The target, a post-transcriptional regulator from Bacillota (possibly one domain of it): MTDTTETEYNEEELNKIIENLCWSKSEEFKKLGYEALTGKDIWDCVSDKYIKKGVPPLHQVVNDILSLKTTQFMNWMTMRAFKGTF

The starting binder, a nanobody: QWQLVESGGGLVQAGGSLRLSCTASGFTLSKFSNGWYRQTAGNEREWVAFIKSDGSTTYADSVKGRFTISRDNAKNTVYLQMNSLKPEDTAVYYCATHINVYGTETFYWGQGTPVTVSS

A model of the two together, with the target as the first chain:
Amino acid sequence: MTDTTETEYNEEELNKIIENLCWSKSEEFKKLGYEALTGKDIWDCVSDKYIKKGVPPLHQVVNDILSLKTTQFMNWMTMRAFKGTF
Amino acid sequence: QWQLVESGGGLVQAGGSLRLSCTASGFTLSKFSNGWYRQTAGNEREWVAFIKSDGSTTYADSVKGRFTISRDNAKNTVYLQMNSLKPEDTAVYYCATHINVYGTETFYWGQGTPVTVSS
């Protein structure tokens, strides 16, 4: 049993939690045949919409990472490649 | 659940002062870097001031000497003291907590508090 209300993260600890989620998502996509992905690629995709509107509450960030689908990610990669940003 | 709530905005005459507050709940502000940003209609948000977890501060050139960012850790609150206000300071002011993931800086934003400086 964990008391989730008393654990507080500093910036580095929060970054590692998000990075671990992104890494886990990249491993999920690799199992579907999308090799050469990194956690950073996942984060870049998910966080692209946060640039102008800002990061939502943490539970929404977690949901955004966990619910990301391969089609959404591949479309984002394709659009980014056409713009010459990679 | 994380929340940032800005307050203290309002209408003030040029040359006047306002103090904005940003109170956090669900996390400890002093464990992060925090900043103030402002936005006018049709424009991107403009950085105003920044306070690091270690307490060091930086300011945009347009507000240096007039604005002071500070933090009260006991109240989990960041302040922006705005002195010598000018009409061009009119904007919605947003508090933000900075999040760096994979070296990419992103922001957790408050809802904003409007400031109008009349001439």

The site on the target includes helical residues from Glu11 to Trp23 and from Gly39 to Ile51, with loops at Glu8 to Asn10 and Lys53 to Pro57. Numbering is sequential along each chain and follows no antibody scheme. All structures and binding outcomes here are computed predictions, and none is measured.

The first design makes T106L in the binder's CDR3 loop. What Thr106 touches is unknown, since the starting binder cannot be reliably placed. Is the predicted effect on binding a gain, a loss or neutral? A gain, and this becomes the running best. Leu106 rests against target Trp43, Tyr50, Ile51 and Val55, a hydrophobic patch that probably suits leucine better than small, polar threonine.

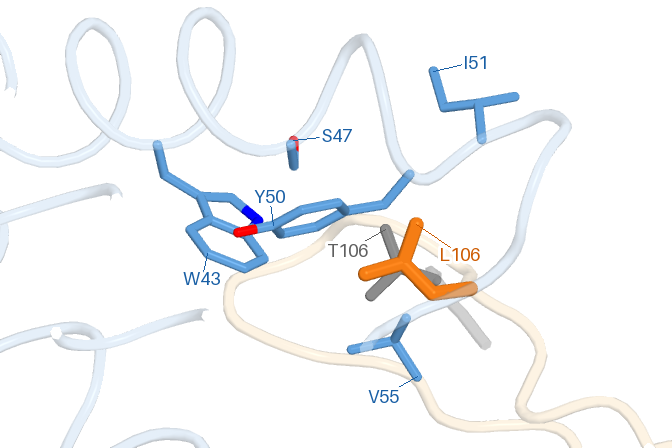
T106L beside target Trp43, Tyr50, Ile51 and Val55, with the old side chain gray, the new one orange and target residues blue. Throughout, dashed lines are the polar contacts of just the one model drawn; the text follows the consensus of the predictions, so the two can differ.

In F32Y+Y102W, CDR1's Phe32 starts against target Asn10 and Glu11. Binder Tyr102 contacts target Glu19, Cys22, Gly39, Lys40 and Trp43, and hydrogen-bonds to Asn15 and the Lys40 backbone. Is this design predicted to improve on the running best? No, it is a large step backward, with no dependable placement. Either larger ring could crowd the interface, but their effects cannot be separated here.

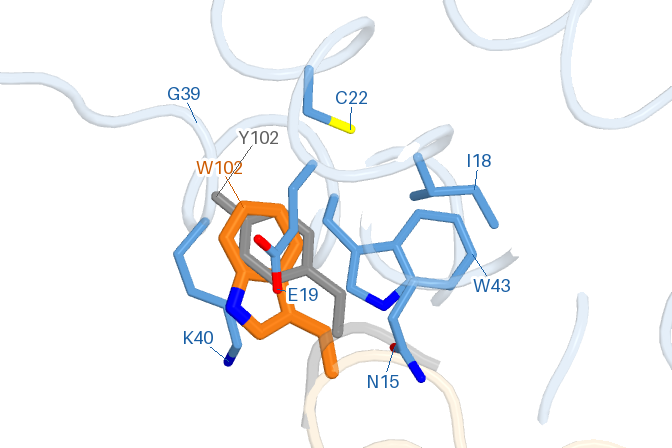
Y102W among target Glu19, Cys22, Lys40 and Trp43.

Binder Asn100 hydrogen-bonds through its backbone to target Glu11 and Asn15. How would N100S change engagement with the target? Predicted engagement is about the same, and Asn100 stays. Serine keeps both bonds, presumably because they need no particular side chain.

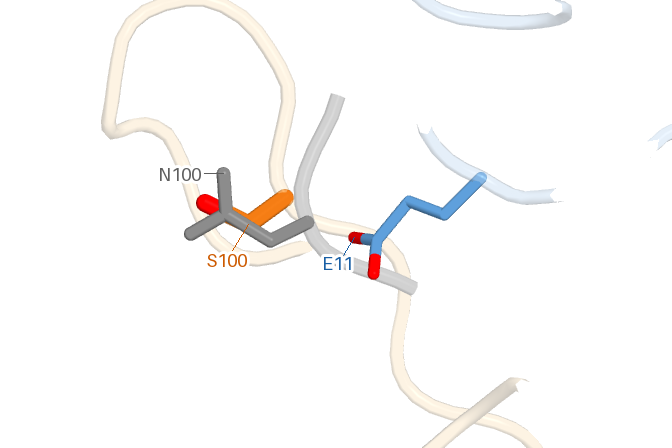
N100S near target Glu11.

V101I+Y102W changes binder Tyr102, lying between the target's helices, and Val101, which contacts target Ile18 and Trp43 and bonds to the latter through its backbone. Is this an upgrade or a downgrade? A predicted upgrade, and both mutations carry forward. Ile101 keeps valine's contacts, while Trp102 keeps tyrosine's except the bond to the target's Lys40 backbone. Extra nonpolar surface may help, though neither mutation can claim the credit alone. Since tryptophan is accepted here, F32Y becomes the likelier cause of the earlier setback.

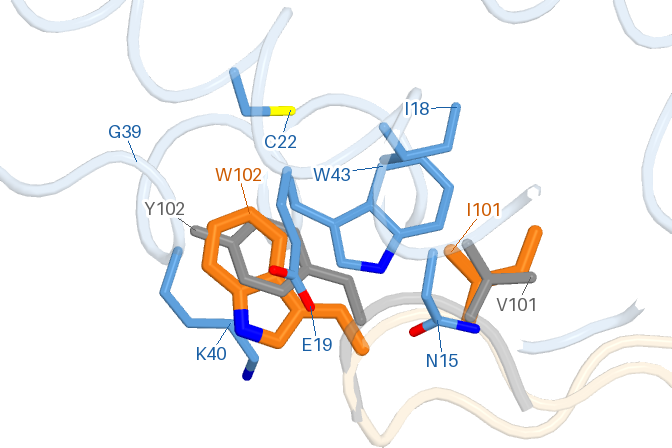
V101I+Y102W beside target Ile18, Glu19, Lys40 and Trp43.

N100E puts an acid in place of binder Asn100, whose backbone still bonds to target Glu11 and Asn15. Does it affect predicted binding? It doesn't appear to, and the running best stands. The same backbone bonds persist, again suggesting that this side chain matters little.

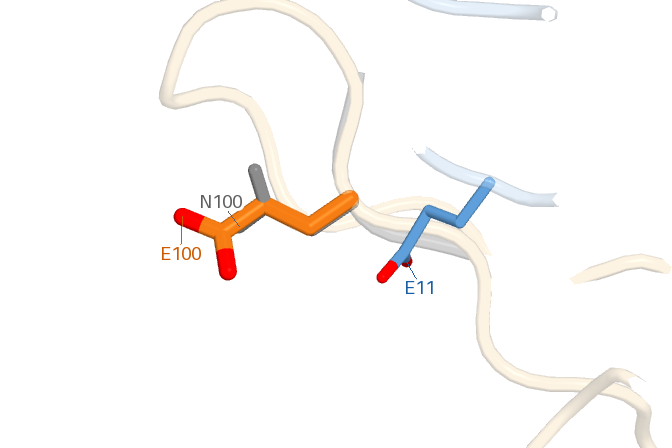
N100E near target Glu11.

W102K replaces the binder ring that lies against target Glu19, Cys22, Gly39, Lys40 and Trp43. Would you call it a gain, a loss or neutral? A predicted loss, so Trp102 stays. Lysine forms a salt bridge with target Glu19, and binder Thr28 gains a backbone bond to target Glu8, but contact with target Cys22 and Gly39 disappears. The charge pair apparently cannot replace a broad aromatic surface.

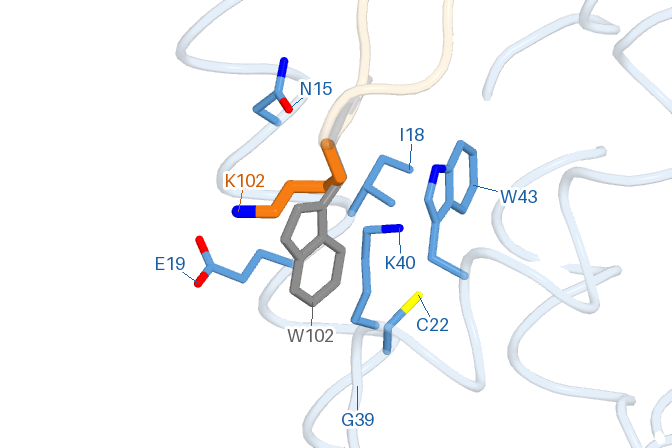
W102K among target Asn15, Glu19, Cys22 and Trp43.

Binder Phe32 touches target Asn10, Glu11 and Leu14, while binder Leu106 occupies the hydrophobic patch. Is F32Q+L106I expected to improve on the running best? No, it falls far behind and cannot be placed with confidence. Losing the ring, moving the branch point at 106 nearer the backbone, or both could spoil the fit.

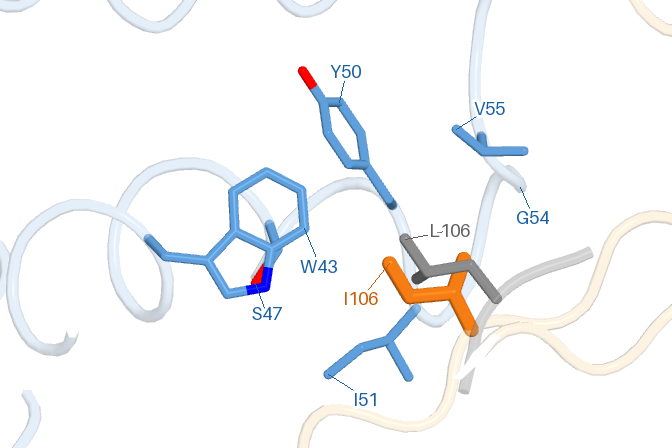
L106I beside target Trp43, Tyr50, Ile51 and Val55.

N100S+L106V alters binder Asn100, with its backbone bonds, and Leu106, which meets target Trp43, Tyr50, Ile51 and Val55. How would engagement change? It weakens greatly in the prediction, leaving no reliable complex. N100S alone is neutral in an earlier background, so suspicion falls on valine, which is shaped like the original threonine and may be too short to fill the patch.

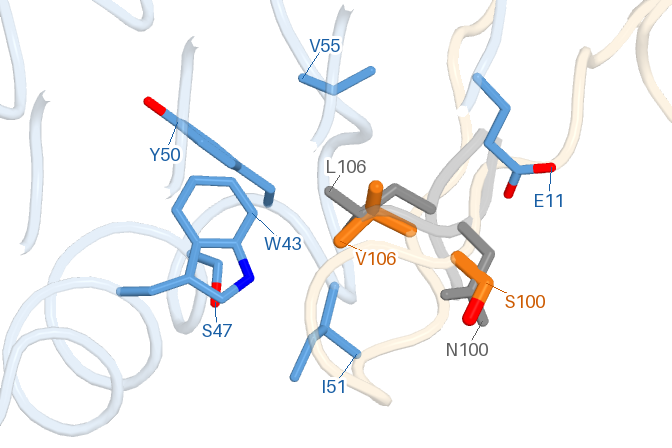
N100S+L106V with target Glu11, Trp43, Tyr50 and Val55.

F32M+N100Q replaces the binder ring beside target Asn10, Glu11 and Leu14, and lengthens the residue whose backbone bonds to target Glu11 and Asn15. Upgrade or downgrade? A large predicted downgrade, without a trustworthy arrangement of the chains. Since position 100 accepts serine and glutamate, the likelier problem is flexible methionine standing in for a flat ring.

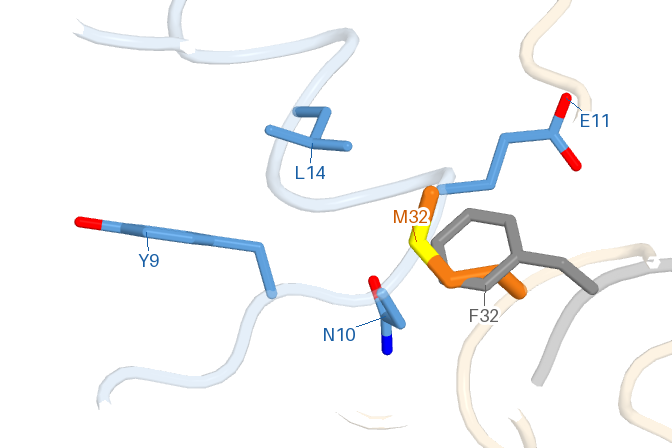
F32M beside target Tyr9, Asn10, Glu11 and Leu14.

Binder Trp102 spans target Glu19 and Trp43, and binder Tyr108 lies along target Val55, Pro56 and Pro57. Does W102D+Y108L affect binding? It seems to: predicted binding weakens sharply, and the binder's position becomes uncertain. Two aromatic surfaces go at once, and aspartate may also be repelled by target Glu19.

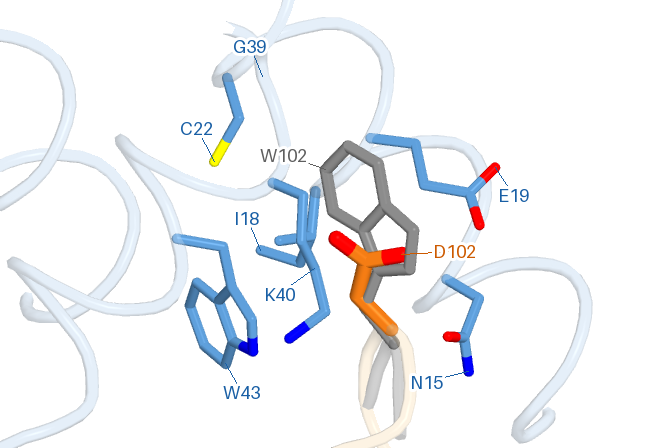
W102D among target Glu19, Cys22, Lys40 and Trp43.

Binder Ile101 contacts target Ile18 and Trp43, with a backbone bond to the latter. Is I101P a gain, a loss or neutral? A predicted gain, and the new running best. Proline keeps those contacts and adds target Asn15. Binder Lys31, Ser33 and His98 gain hydrogen bonds to target Glu11, while binder Asn100 loses its own, and binder Trp102 lets go of target Asn15 and Cys22. Proline restricts the backbone and may hold CDR3 in a shape that also seats CDR1 better.

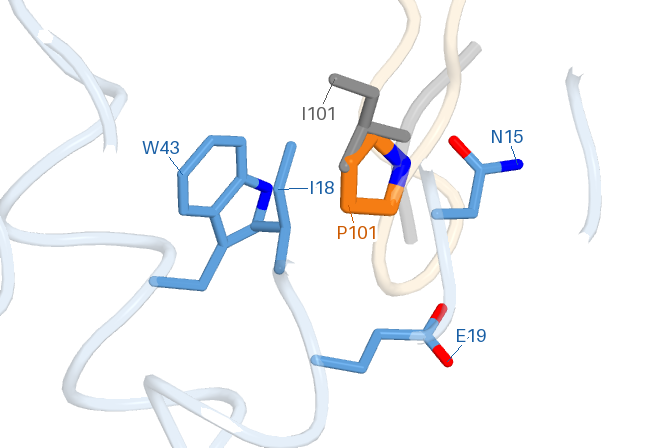
I101P beside target Asn15, Ile18, Glu19 and Trp43.

Binder Thr104 only grazes target Trp43, Asp44 and Ser47. Is T104I predicted to be an improvement? No, a step backward, so threonine stays. Isoleucine merely brushes those residues and target Lys40. Binder Trp102 regains target Cys22, but binder Pro101 loses its bond to target Trp43. A nonpolar group probably earns little at this largely polar rim.

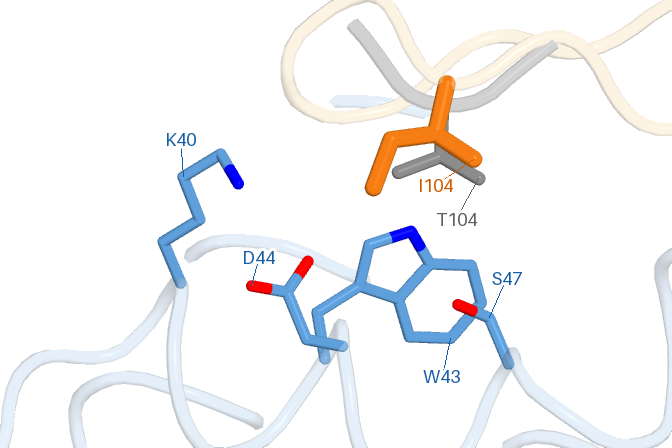
T104I near target Lys40, Trp43, Asp44 and Ser47.

Binder Phe107 forms a backbone-to-backbone hydrogen bond with target Val55. How would F107L change engagement? Predicted engagement weakens greatly, and Phe107 is kept. The bond survives and binder Trp102 even gains target Cys22, so the contacts do not explain the result. The ring may support the binder's own loop.

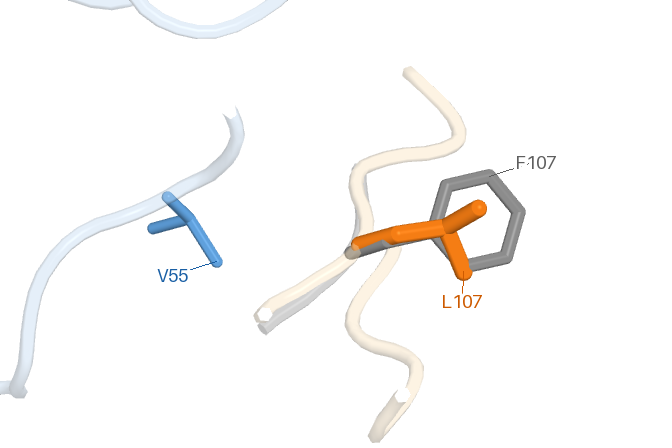
F107L beside target Val55.

Ser33, in the binder's CDR1, bonds through its backbone to target Glu11. Is S33R an upgrade or a downgrade? Neither; the prediction is a sideways move, and serine stays. Arginine keeps that bond, lies against target Glu11 and forms a salt bridge with it, but binder His98 loses its bond to the same acid. The changes may cancel.

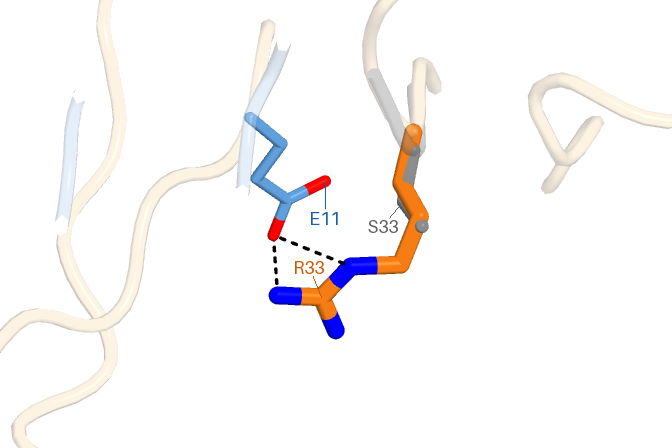
S33R beside target Glu11.

Binder Asn100 now bonds to target Asn15 through both backbone and side chain, and binder Tyr108 covers target Val55, Pro56 and Pro57. Does N100Q+Y108F affect binding? It seems to: predicted binding weakens, and neither mutation is kept. Gln100 retains only the backbone bond, and Phe108 just skims target Val55. Binder Trp102 and Leu106 pick up target Cys22 and Val55 respectively, while binder Pro101 loses its hydrogen bond. Contacts lost at either mutated position could be responsible.

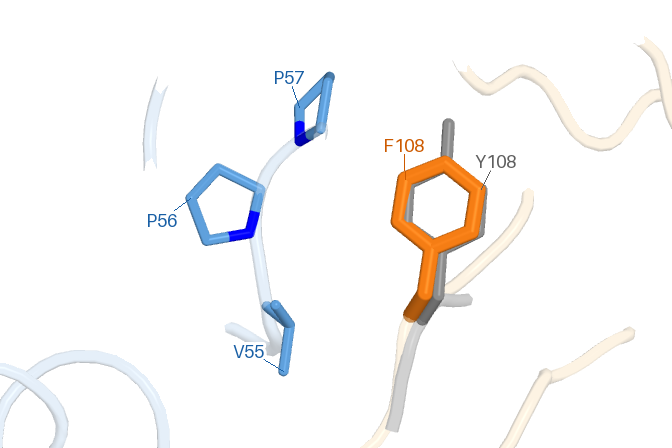
Y108F beside target Val55, Pro56 and Pro57.

In the running best, Leu106 sits against target Trp43, Tyr50 and Ile51. Is L106W a gain, a loss or neutral? A large predicted loss, with no credible placement on the target. Tryptophan is probably too bulky, so hydrophobicity alone seems insufficient here.

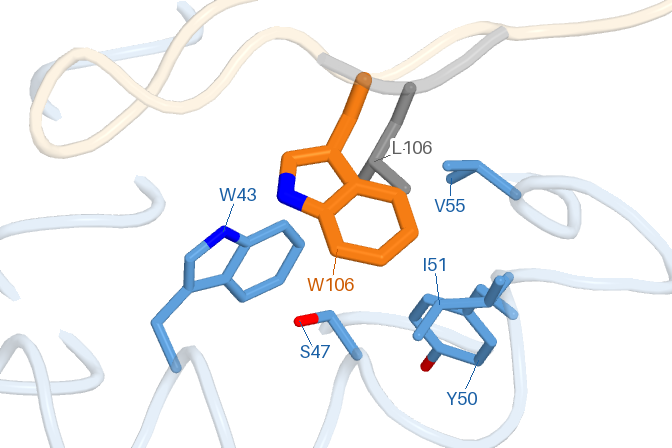
L106W beside target Trp43, Tyr50, Ile51 and Val55.

S33K+Y108I changes binder Ser33, backbone-bonded to target Glu11, and binder Tyr108, resting on target Val55 to Pro57. Is it expected to beat the running best? No, it is roughly equal and is not carried forward. Lys33 keeps the backbone bond, while Ile108 hardly reaches target Val55. Binder framework residue Trp2 newly contacts target Pro56 and Leu58 and bonds to the Pro56 backbone, perhaps compensating.

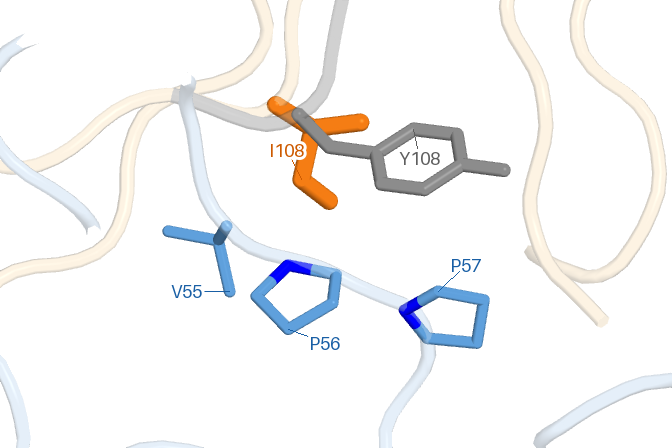
Y108I beside target Val55, Pro56 and Pro57.

Binder His98 hydrogen-bonds to target Glu11, and binder Trp102 contacts target Glu19, Gly39, Lys40 and Trp43. How would H98R+W102Y change engagement? It strengthens predicted engagement, and both mutations are kept. Arg98 forms a salt bridge with target Glu11. Tyr102 retains tryptophan's contacts, adding target Cys22 and a hydrogen bond to the Glu19 backbone. Binder Leu106 regains target Val55, though binder Pro101 loses its bond to target Trp43. The charge pair, the tyrosine's fit or both may account for the gain.

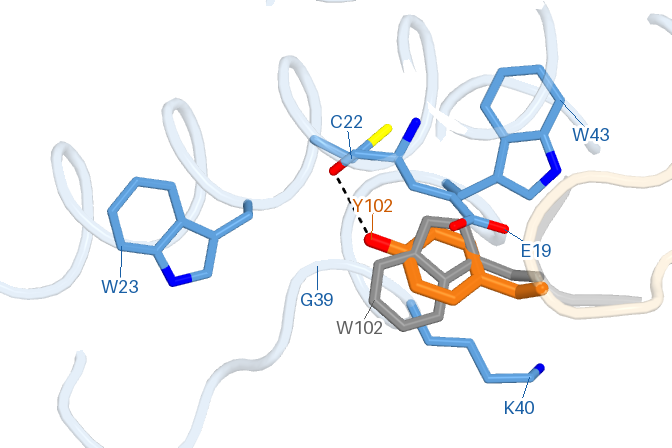
W102Y among target Glu19, Cys22, Trp23, Lys40 and Trp43.

That design is the best overall: QWQLVESGGGLVQAGGSLRLSCTASGFTLSKFSNGWYRQTAGNEREWVAFIKSDGSTTYADSVKGRFTISRDNAKNTVYLQMNSLKPEDTAVYYCATRINPYGTELFYWGQGTPVTVSS

It differs from the start by H98R+V101P+T106L, with position 102 back at tyrosine. It is predicted to bind far better than the start, and its interface is modelled with confidence.

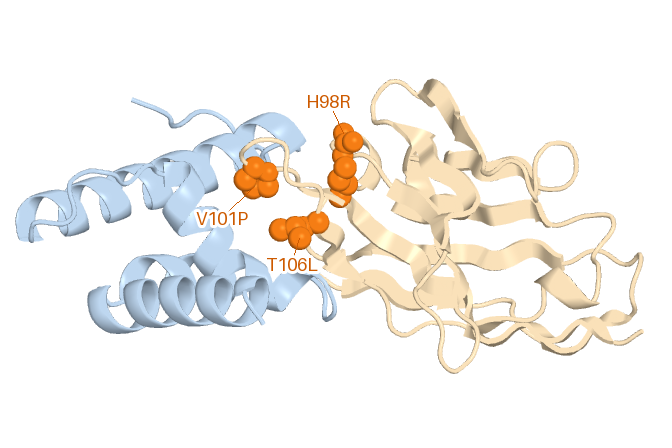
The final complex, with the target pale blue, the binder pale orange and side chains that differ from the start as orange spheres.

The predictions favor a binder whose CDR3 surrounds target Trp43 with closely fitting, largely nonpolar side chains. That means leucine at 106 for the patch formed with target Tyr50, Ile51 and Val55, proline at 101 against target Ile18, and tyrosine or tryptophan at 102 between the helices. Around target Glu11, they favor phenylalanine at binder position 32 and hydrogen bonds from CDR1. Arginine at 98 fits there too, although it is tested only alongside W102Y. Along the target's Val55 loop, they favor keeping binder Phe107, while Tyr108 supplies contacts but appears replaceable in some settings. Binder positions 33 and 100, which bond largely through their backbones, accept several polar side chains.

The predictions argue against β-branched or oversized residues at binder position 106, charge at 102, isoleucine at 104 and leucine at 107. Every design that replaces Phe32 also fares badly, though each carries a second mutation. A new salt bridge offers no predicted benefit in the designs where it comes at the cost of an aromatic ring or a neighbor's bond to the same acid.